Fitting a nanobody to an NTF2 family protein

How can a binder cover a surface where charged groups, greasy side chains and exposed backbone lie side by side? That is the problem posed by this site on a nuclear transport factor 2 (NTF2) family protein from Paenibacillus, which spans a helix, strands and loops. The binder is a nanobody, numbered sequentially along its chain and not by an antibody scheme. Every structure and binding effect described here is a computational prediction, not a measurement.

Target sequence: MVDVQLFLRRYNEVWNEPDAERRRRRIAELWTEEGAHYMETNAFVGHVAIEDRIRSTYERYVGTGEYIFEIDSSFNYHHDAVRLRWFMVPQSGGNVVAAGTVFILLDQYGRIQTDYQFSDAI

Starting nanobody: EVQLVESGGGQVETGGSLRLSCQASGSLSDLSRVAWFRQRPGKEREFVATIFIAYGSTTYGSSVKGRFTISRDNAKSTVYLQMNSLKPEDTAVYYCYAREGLGHSWGQGTQVTVSS

Folding the sequences together gives this model.
Amino acid sequence: MVDVQLFLRRYNEVWNEPDAERRRRRIAELWTEEGAHYMETNAFVGHVAIEDRIRSTYERYVGTGEYIFEIDSSFNYHHDAVRLRWFMVPQSGGNVVAAGTVFILLDQYGRIQTDYQFSDAI
Amino acid sequence: EVQLVESGGGQVETGGSLRLSCQASGSLSDLSRVAWFRQRPGKEREFVATIFIAYGSTTYGSSVKGRFTISRDNAKSTVYLQMNSLKPEDTAVYYCYAREGLGHSWGQGTQVTVSS
């Protein structure tokens, strides 16, 4: 049985994780070994590429103390696919500065085979 | 628009404890995140603690980690801040903050004063 709530918690946490070793471990738990993370113009395949992507995003936005990533309380899940909304918000509180959608395809063990990240207008 | 009402502030001695409450006007399940911020005298408002409602994840500011605990009671639509081992530097107005979709709300604040 896939524990979707635990999956979503770990997914949200990994984008805000300051410790490199914990981040690498979480990525290995979240994505399959050949898992693919797709953005509009980029693809990141495998744990190393995905870790580099998440680390650089963390350093650019969260590690500076400026922002935090969150996911919406509502999500959709059926047939091993998750659709969720994400937000980038100031750590100081205030208006959302970026938002989007992630579409996630899970394997039978609840690990990400493919996820597609979209930016949305706000 | 969610309305937030804080309560539980007051005076306490150094080393003491207080529990703050933030009651939301609707279901907590409509919110993505509830947080506590504080504003110390002469300082900018600063982050204290966050709970991500759907998943229960929590994070804390470095100055309060290990001493403060954020929690919730879904049936009462309430989020709590348990503050233990209080210090004079914890004296501040504490604000509840909630995120819903693209929007957010702040409570009016509740004063906490820690005497030496």

Each design is made from the best design so far and compared with it. Substitutions are always in the binder, and the residues they touch are the target's.

What does Ala54Leu do in CDR2, where alanine only grazes target Gln5 and Ser73? The design comes out far ahead in the prediction, and Leu54 is kept. Leucine reaches target Phe75, probably burying nonpolar surface that alanine is too short to cover.

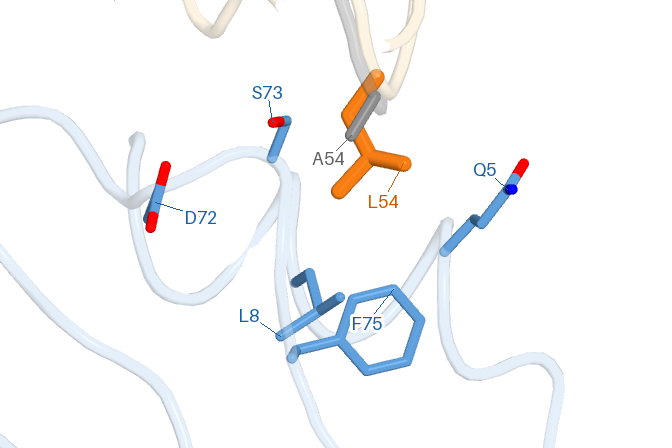
Ala54Leu near target Leu8, Ser73 and Phe75, with the old side chain gray, the new one orange and target residues blue. Throughout, dashed lines are the polar contacts of just the one model drawn; the text counts only contacts that most of the models share.

How does His104Phe fare in CDR3, where histidine rests against target Gly94 and Asn95? It ranks worse, so histidine stays. Phenylalanine touches the same residues, but a ring unable to hydrogen-bond may suit this polar loop less well.

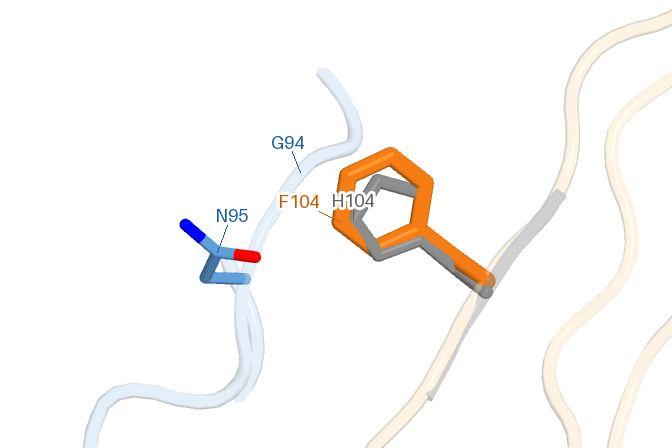
His104Phe beside target Gly94 and Asn95.

What follows from Tyr55Asp, given that this CDR2 tyrosine lies against target Arg9, Asn12 and Ile71 and hydrogen-bonds to Asn12? The design falls far behind and is dropped. No reliable placement on the target emerges, suggesting that a negative charge near Arg9 cannot replace the ring's reach and breadth.

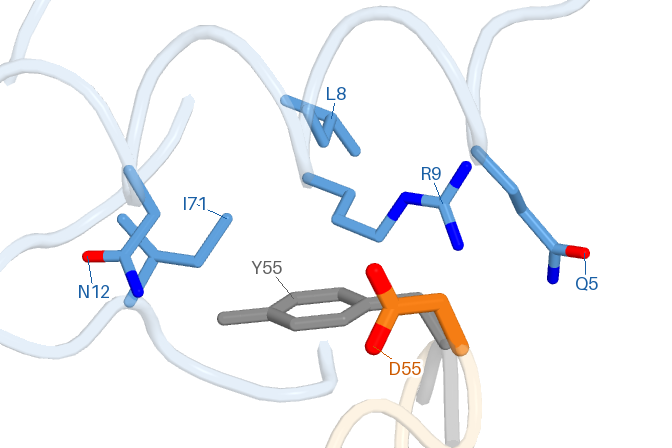
Tyr55Asp among target Arg9, Asn12 and Ile71.

What about Arg33Val+Phe52Lys, where CDR1's arginine forms a salt bridge with target Glu70 and CDR2's phenylalanine leans on that same residue? The pair ranks better, and both are carried forward. Val33 touches Glu70, while Lys52 only brushes target Asn12. Binder Ser32 loses its hydrogen bond to Glu70, and binder Arg99 gains one to the target's Gly94 backbone. Relocating the positive charge may help, but neither substitution can be credited alone.

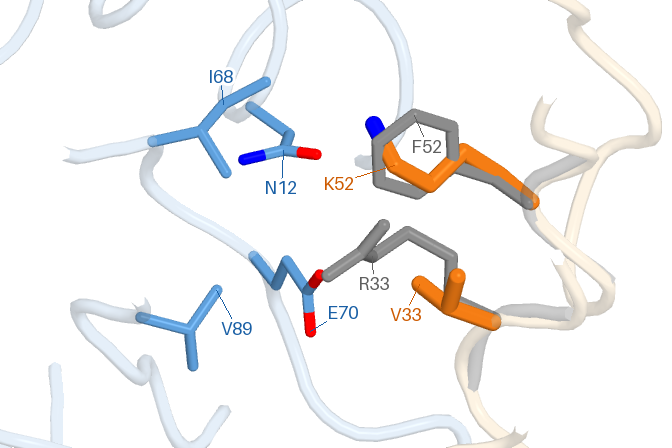
Arg33Val+Phe52Lys near target Asn12 and Glu70.

How does Tyr97Leu compare, when this tyrosine at the base of CDR3 touches target Gly93 and hydrogen-bonds to the Gly94 backbone? It comes out ahead in the prediction and is retained. Leucine gives up the bond but still meets Gly93, as binder Phe37 now does. Binder Leu54 also reaches target Ser73, and the binder's Leu31 backbone hydrogen-bonds to it. The smaller side chain may let the surfaces settle closer.

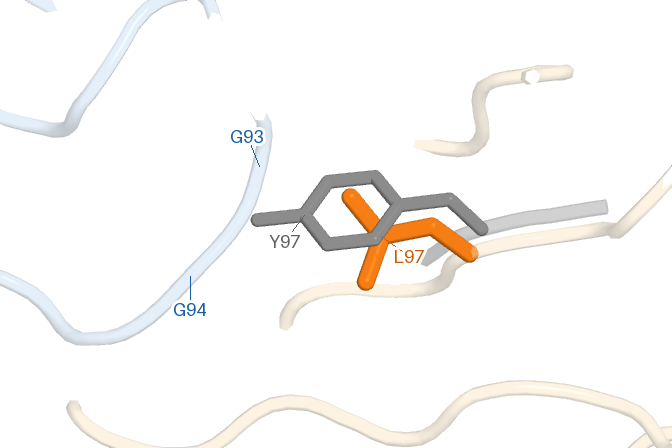
Tyr97Leu beside target Gly93 and Gly94.

What is the effect of Leu54Arg, with leucine now nestled against target Leu8, Ser73 and Phe75? The design ranks far worse, and leucine stays. The complex cannot be modelled with confidence, plausibly because this largely nonpolar patch accommodates a long, charged side chain poorly.

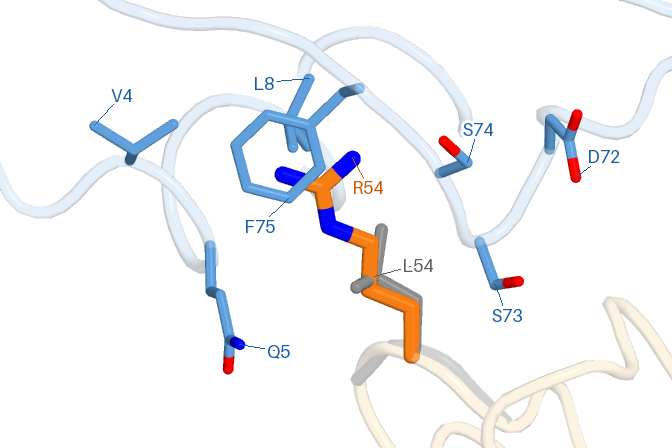
Leu54Arg, overlaid on the earlier design's pose, near target Leu8, Ser73 and Phe75.

Where does Arg99Asn+Leu102Asp in CDR3 lead? Arginine forms a salt bridge with target Glu70, touches Val89 and bonds to the Gly94 backbone, while leucine contacts target Phe87, Val96 and Ile122. The pair comes out far behind and is discarded, with no dependable binding arrangement. Losing arginine's reach and charge, or putting an acid against greasy residues, could each be responsible.

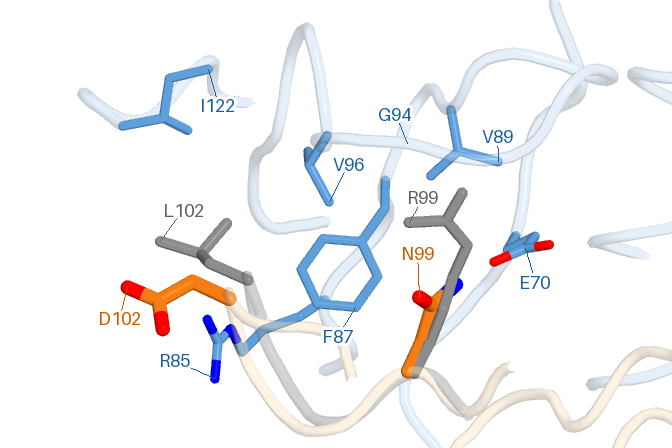
Arg99Asn+Leu102Asp, overlaid on the earlier design's pose, with target Glu70, Phe87, Val89 and Val96.

How does Ser29Tyr+Tyr55Thr do? In CDR1, Ser29 hydrogen-bonds through its backbone to target Ser73, and Tyr55 touches target Arg9 and Ile71 and bonds to Asn12. The design ranks far worse and is set aside. Its position on the target is uncertain. Losing the ring at 55 is a likely contributor, though added bulk at 29 may matter too.

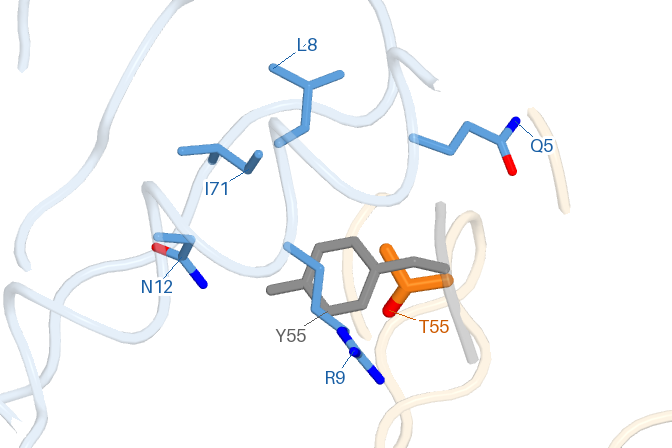
Tyr55Thr, overlaid on the earlier design's pose, near target Arg9, Asn12 and Ile71.

What happens with Lys52Phe, which restores the starting residue where lysine barely reaches target Asn12 and Glu70? The prediction puts it far behind, so lysine remains. Phenylalanine lies against Glu70 again, and contacts alone do not explain the drop. With Arg33 gone, lysine may supply a positive charge needed near that glutamate.

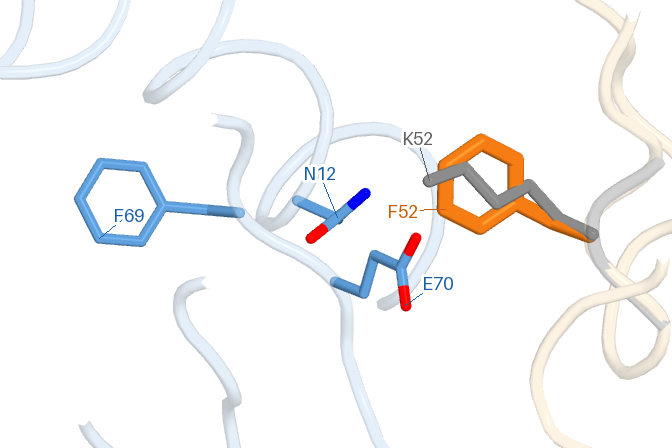
Lys52Phe near target Asn12 and Glu70.

What does Tyr55Ser do to a position that touches target Arg9 and Ile71 and bonds to Asn12? It ranks far worse, and tyrosine is kept. The model finds no convincing fit. Serine retains a hydroxyl, but presumably holds it too near the backbone and offers no broad face to the helix.

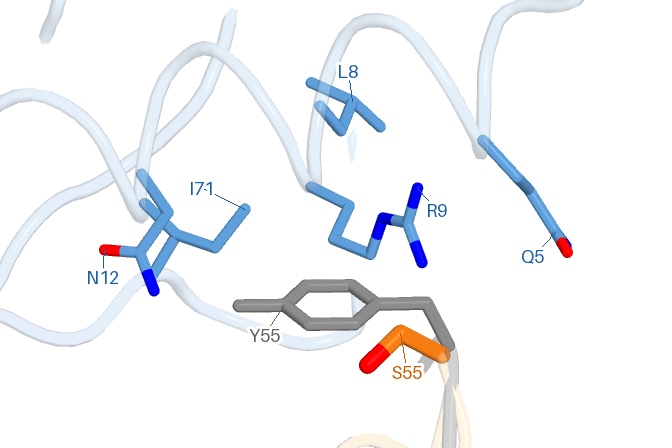
Tyr55Ser, overlaid on the earlier design's pose, near target Arg9, Asn12 and Ile71.

How does His104Phe fare in the present background, with histidine still against target Gly94 and Asn95? It again comes out behind and is not adopted. The contacts are unchanged, consistent with a preference for polarity here.

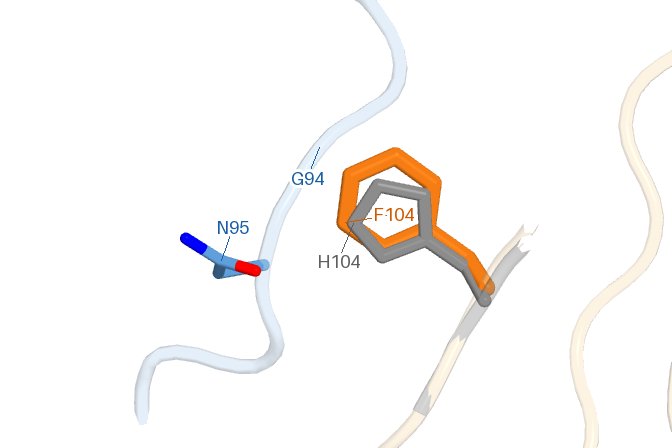
His104Phe next to target Gly94 and Asn95.

What comes of Gly101Val+Leu102Tyr in CDR3, where glycine skims target Phe87 and Val96 and leucine contacts both, plus Ile122? The pair ranks far worse and is dropped. No trustworthy complex results. Two larger side chains may crowd the loop, though their effects cannot be separated.

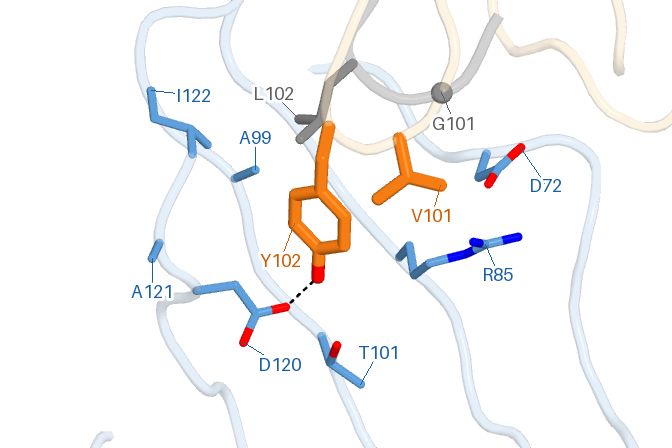
Gly101Val+Leu102Tyr near target Asp72, Arg85, Ala99 and Ile122.

And Gly101Ser alone, at that point of light contact with target Phe87 and Val96? It comes out far behind, so glycine stays. Serine grazes the same residues along with target Asp72 and Arg85, which hardly explains the loss. The loop may need a backbone shape that glycine adopts most easily.

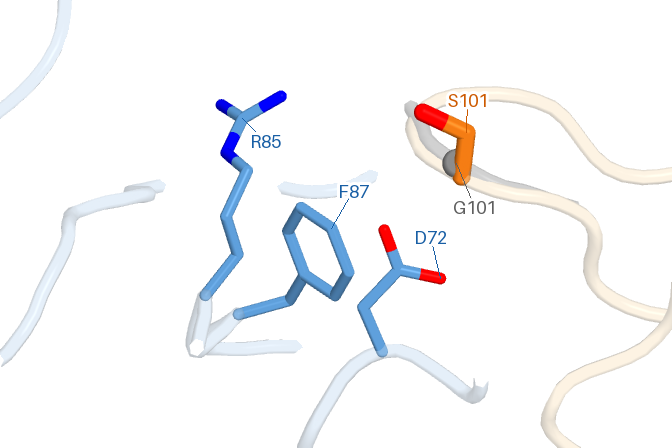
Gly101Ser near target Asp72, Arg85 and Phe87.

What does His104Lys change where histidine meets target Gly94 and Asn95? The design ranks about level, and histidine is retained. Lysine keeps both contacts, adds target Gly93 and hydrogen-bonds to Asn95. Either polar residue seems acceptable, and the cost of ordering a flexible lysine may offset its extra bond.

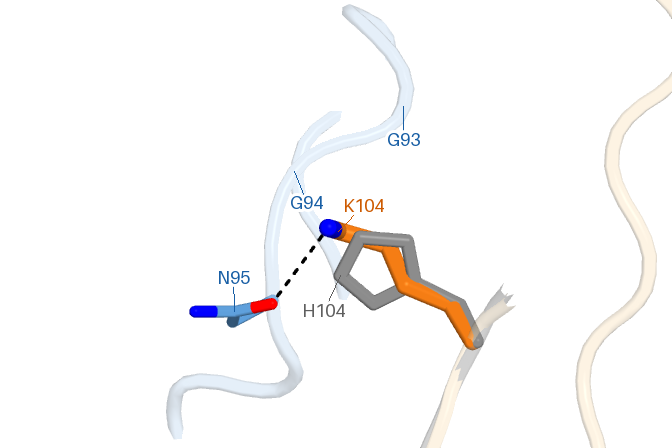
His104Lys beside target Gly93, Gly94 and Asn95.

How does Leu97Gly turn out, given that leucine's one partner is target Gly93? It ranks far worse, and leucine remains. Glycine makes no lasting contact, and binder His104 loses target Asn95, although binder Arg99 gains target Phe87 and Val96. Together with the tyrosine result, this suggests that a medium-sized side chain best fills the space and supports CDR3.

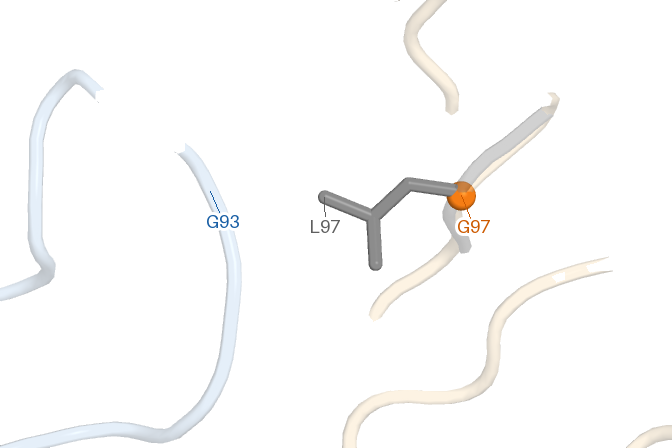
Leu97Gly opposite target Gly93.

What does Ser32Tyr bring to CDR1, where serine only skirts target Glu70, Ile71, Asp72 and Ser73? It comes out ahead in the prediction and is carried forward. The ring lies against target Glu70, Asp72 and Phe87, and the binder's Leu54 backbone gains a hydrogen bond to Ser73. Binder Arg99 loses its salt bridge to Glu70, a cost that the broader contact apparently outweighs.

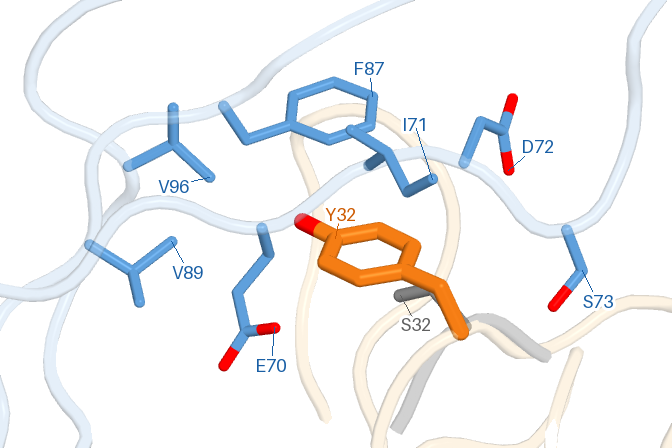
Ser32Tyr with target Glu70, Asp72 and Phe87.

What is the result of Tyr55Arg+Leu102Ile, when tyrosine touches target Arg9 and bonds to Asn12, and leucine rests on target Phe87 and Val96? The pair ranks far worse and is discarded, with its placement unresolved. Arginine may be repelled by Arg9, and isoleucine's earlier branching may fit poorly, but neither is tested alone.

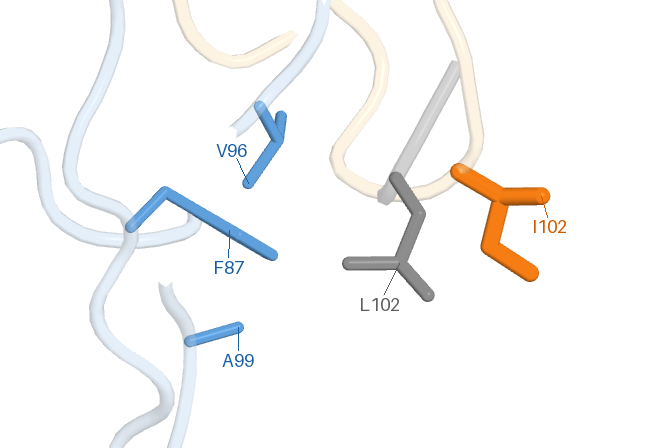
Leu102Ile, overlaid on the earlier design's pose, near target Phe87, Val96 and Ala99.

The best design overall carries Ser32Tyr+Arg33Val+Phe52Lys+Ala54Leu+Tyr97Leu. It ranks far better than the start and has a confidently predicted interface, in which binder Lys52 forms a salt bridge with target Glu70.

Final nanobody: EVQLVESGGGQVETGGSLRLSCQASGSLSDLYVVAWFRQRPGKEREFVATIKILYGSTTYGSSVKGRFTISRDNAKSTVYLQMNSLKPEDTAVYYCLAREGLGHSWGQGTQVTVSS

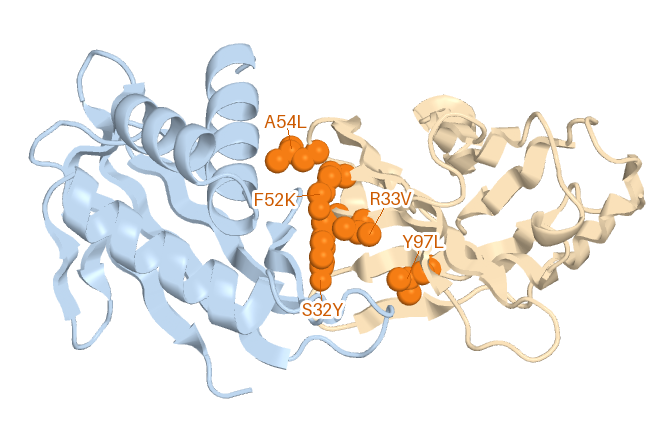
The final complex, with the target pale blue, the binder pale orange and side chains that differ from the start as orange spheres.

The predictions favor a binder with leucine at 54 against target Leu8 and Phe75, and tyrosine at 55 against target Arg9 and Asn12. Around target Glu70, they favor tyrosine at 32 and lysine at 52, accompanied by valine at 33. At the target's Gly93 to Asn95 loop, they prefer a medium-sized nonpolar residue at 97 and a polar one at 104, with glycine at 101 in the CDR3 loop. Binder Arg99, bonded to target backbone, and Leu102, on target Phe87 and Val96, look worth keeping, although they are only ever changed in pairs of substitutions.

The predictions disfavor arginine at 54, short polar residues at 55, glycine at 97, even a small side chain at 101, and phenylalanine at 104 or, alongside Val33, at 52. Overall they favor side chains matched to their patch in size and polarity, even at the price of an individual hydrogen bond or salt bridge.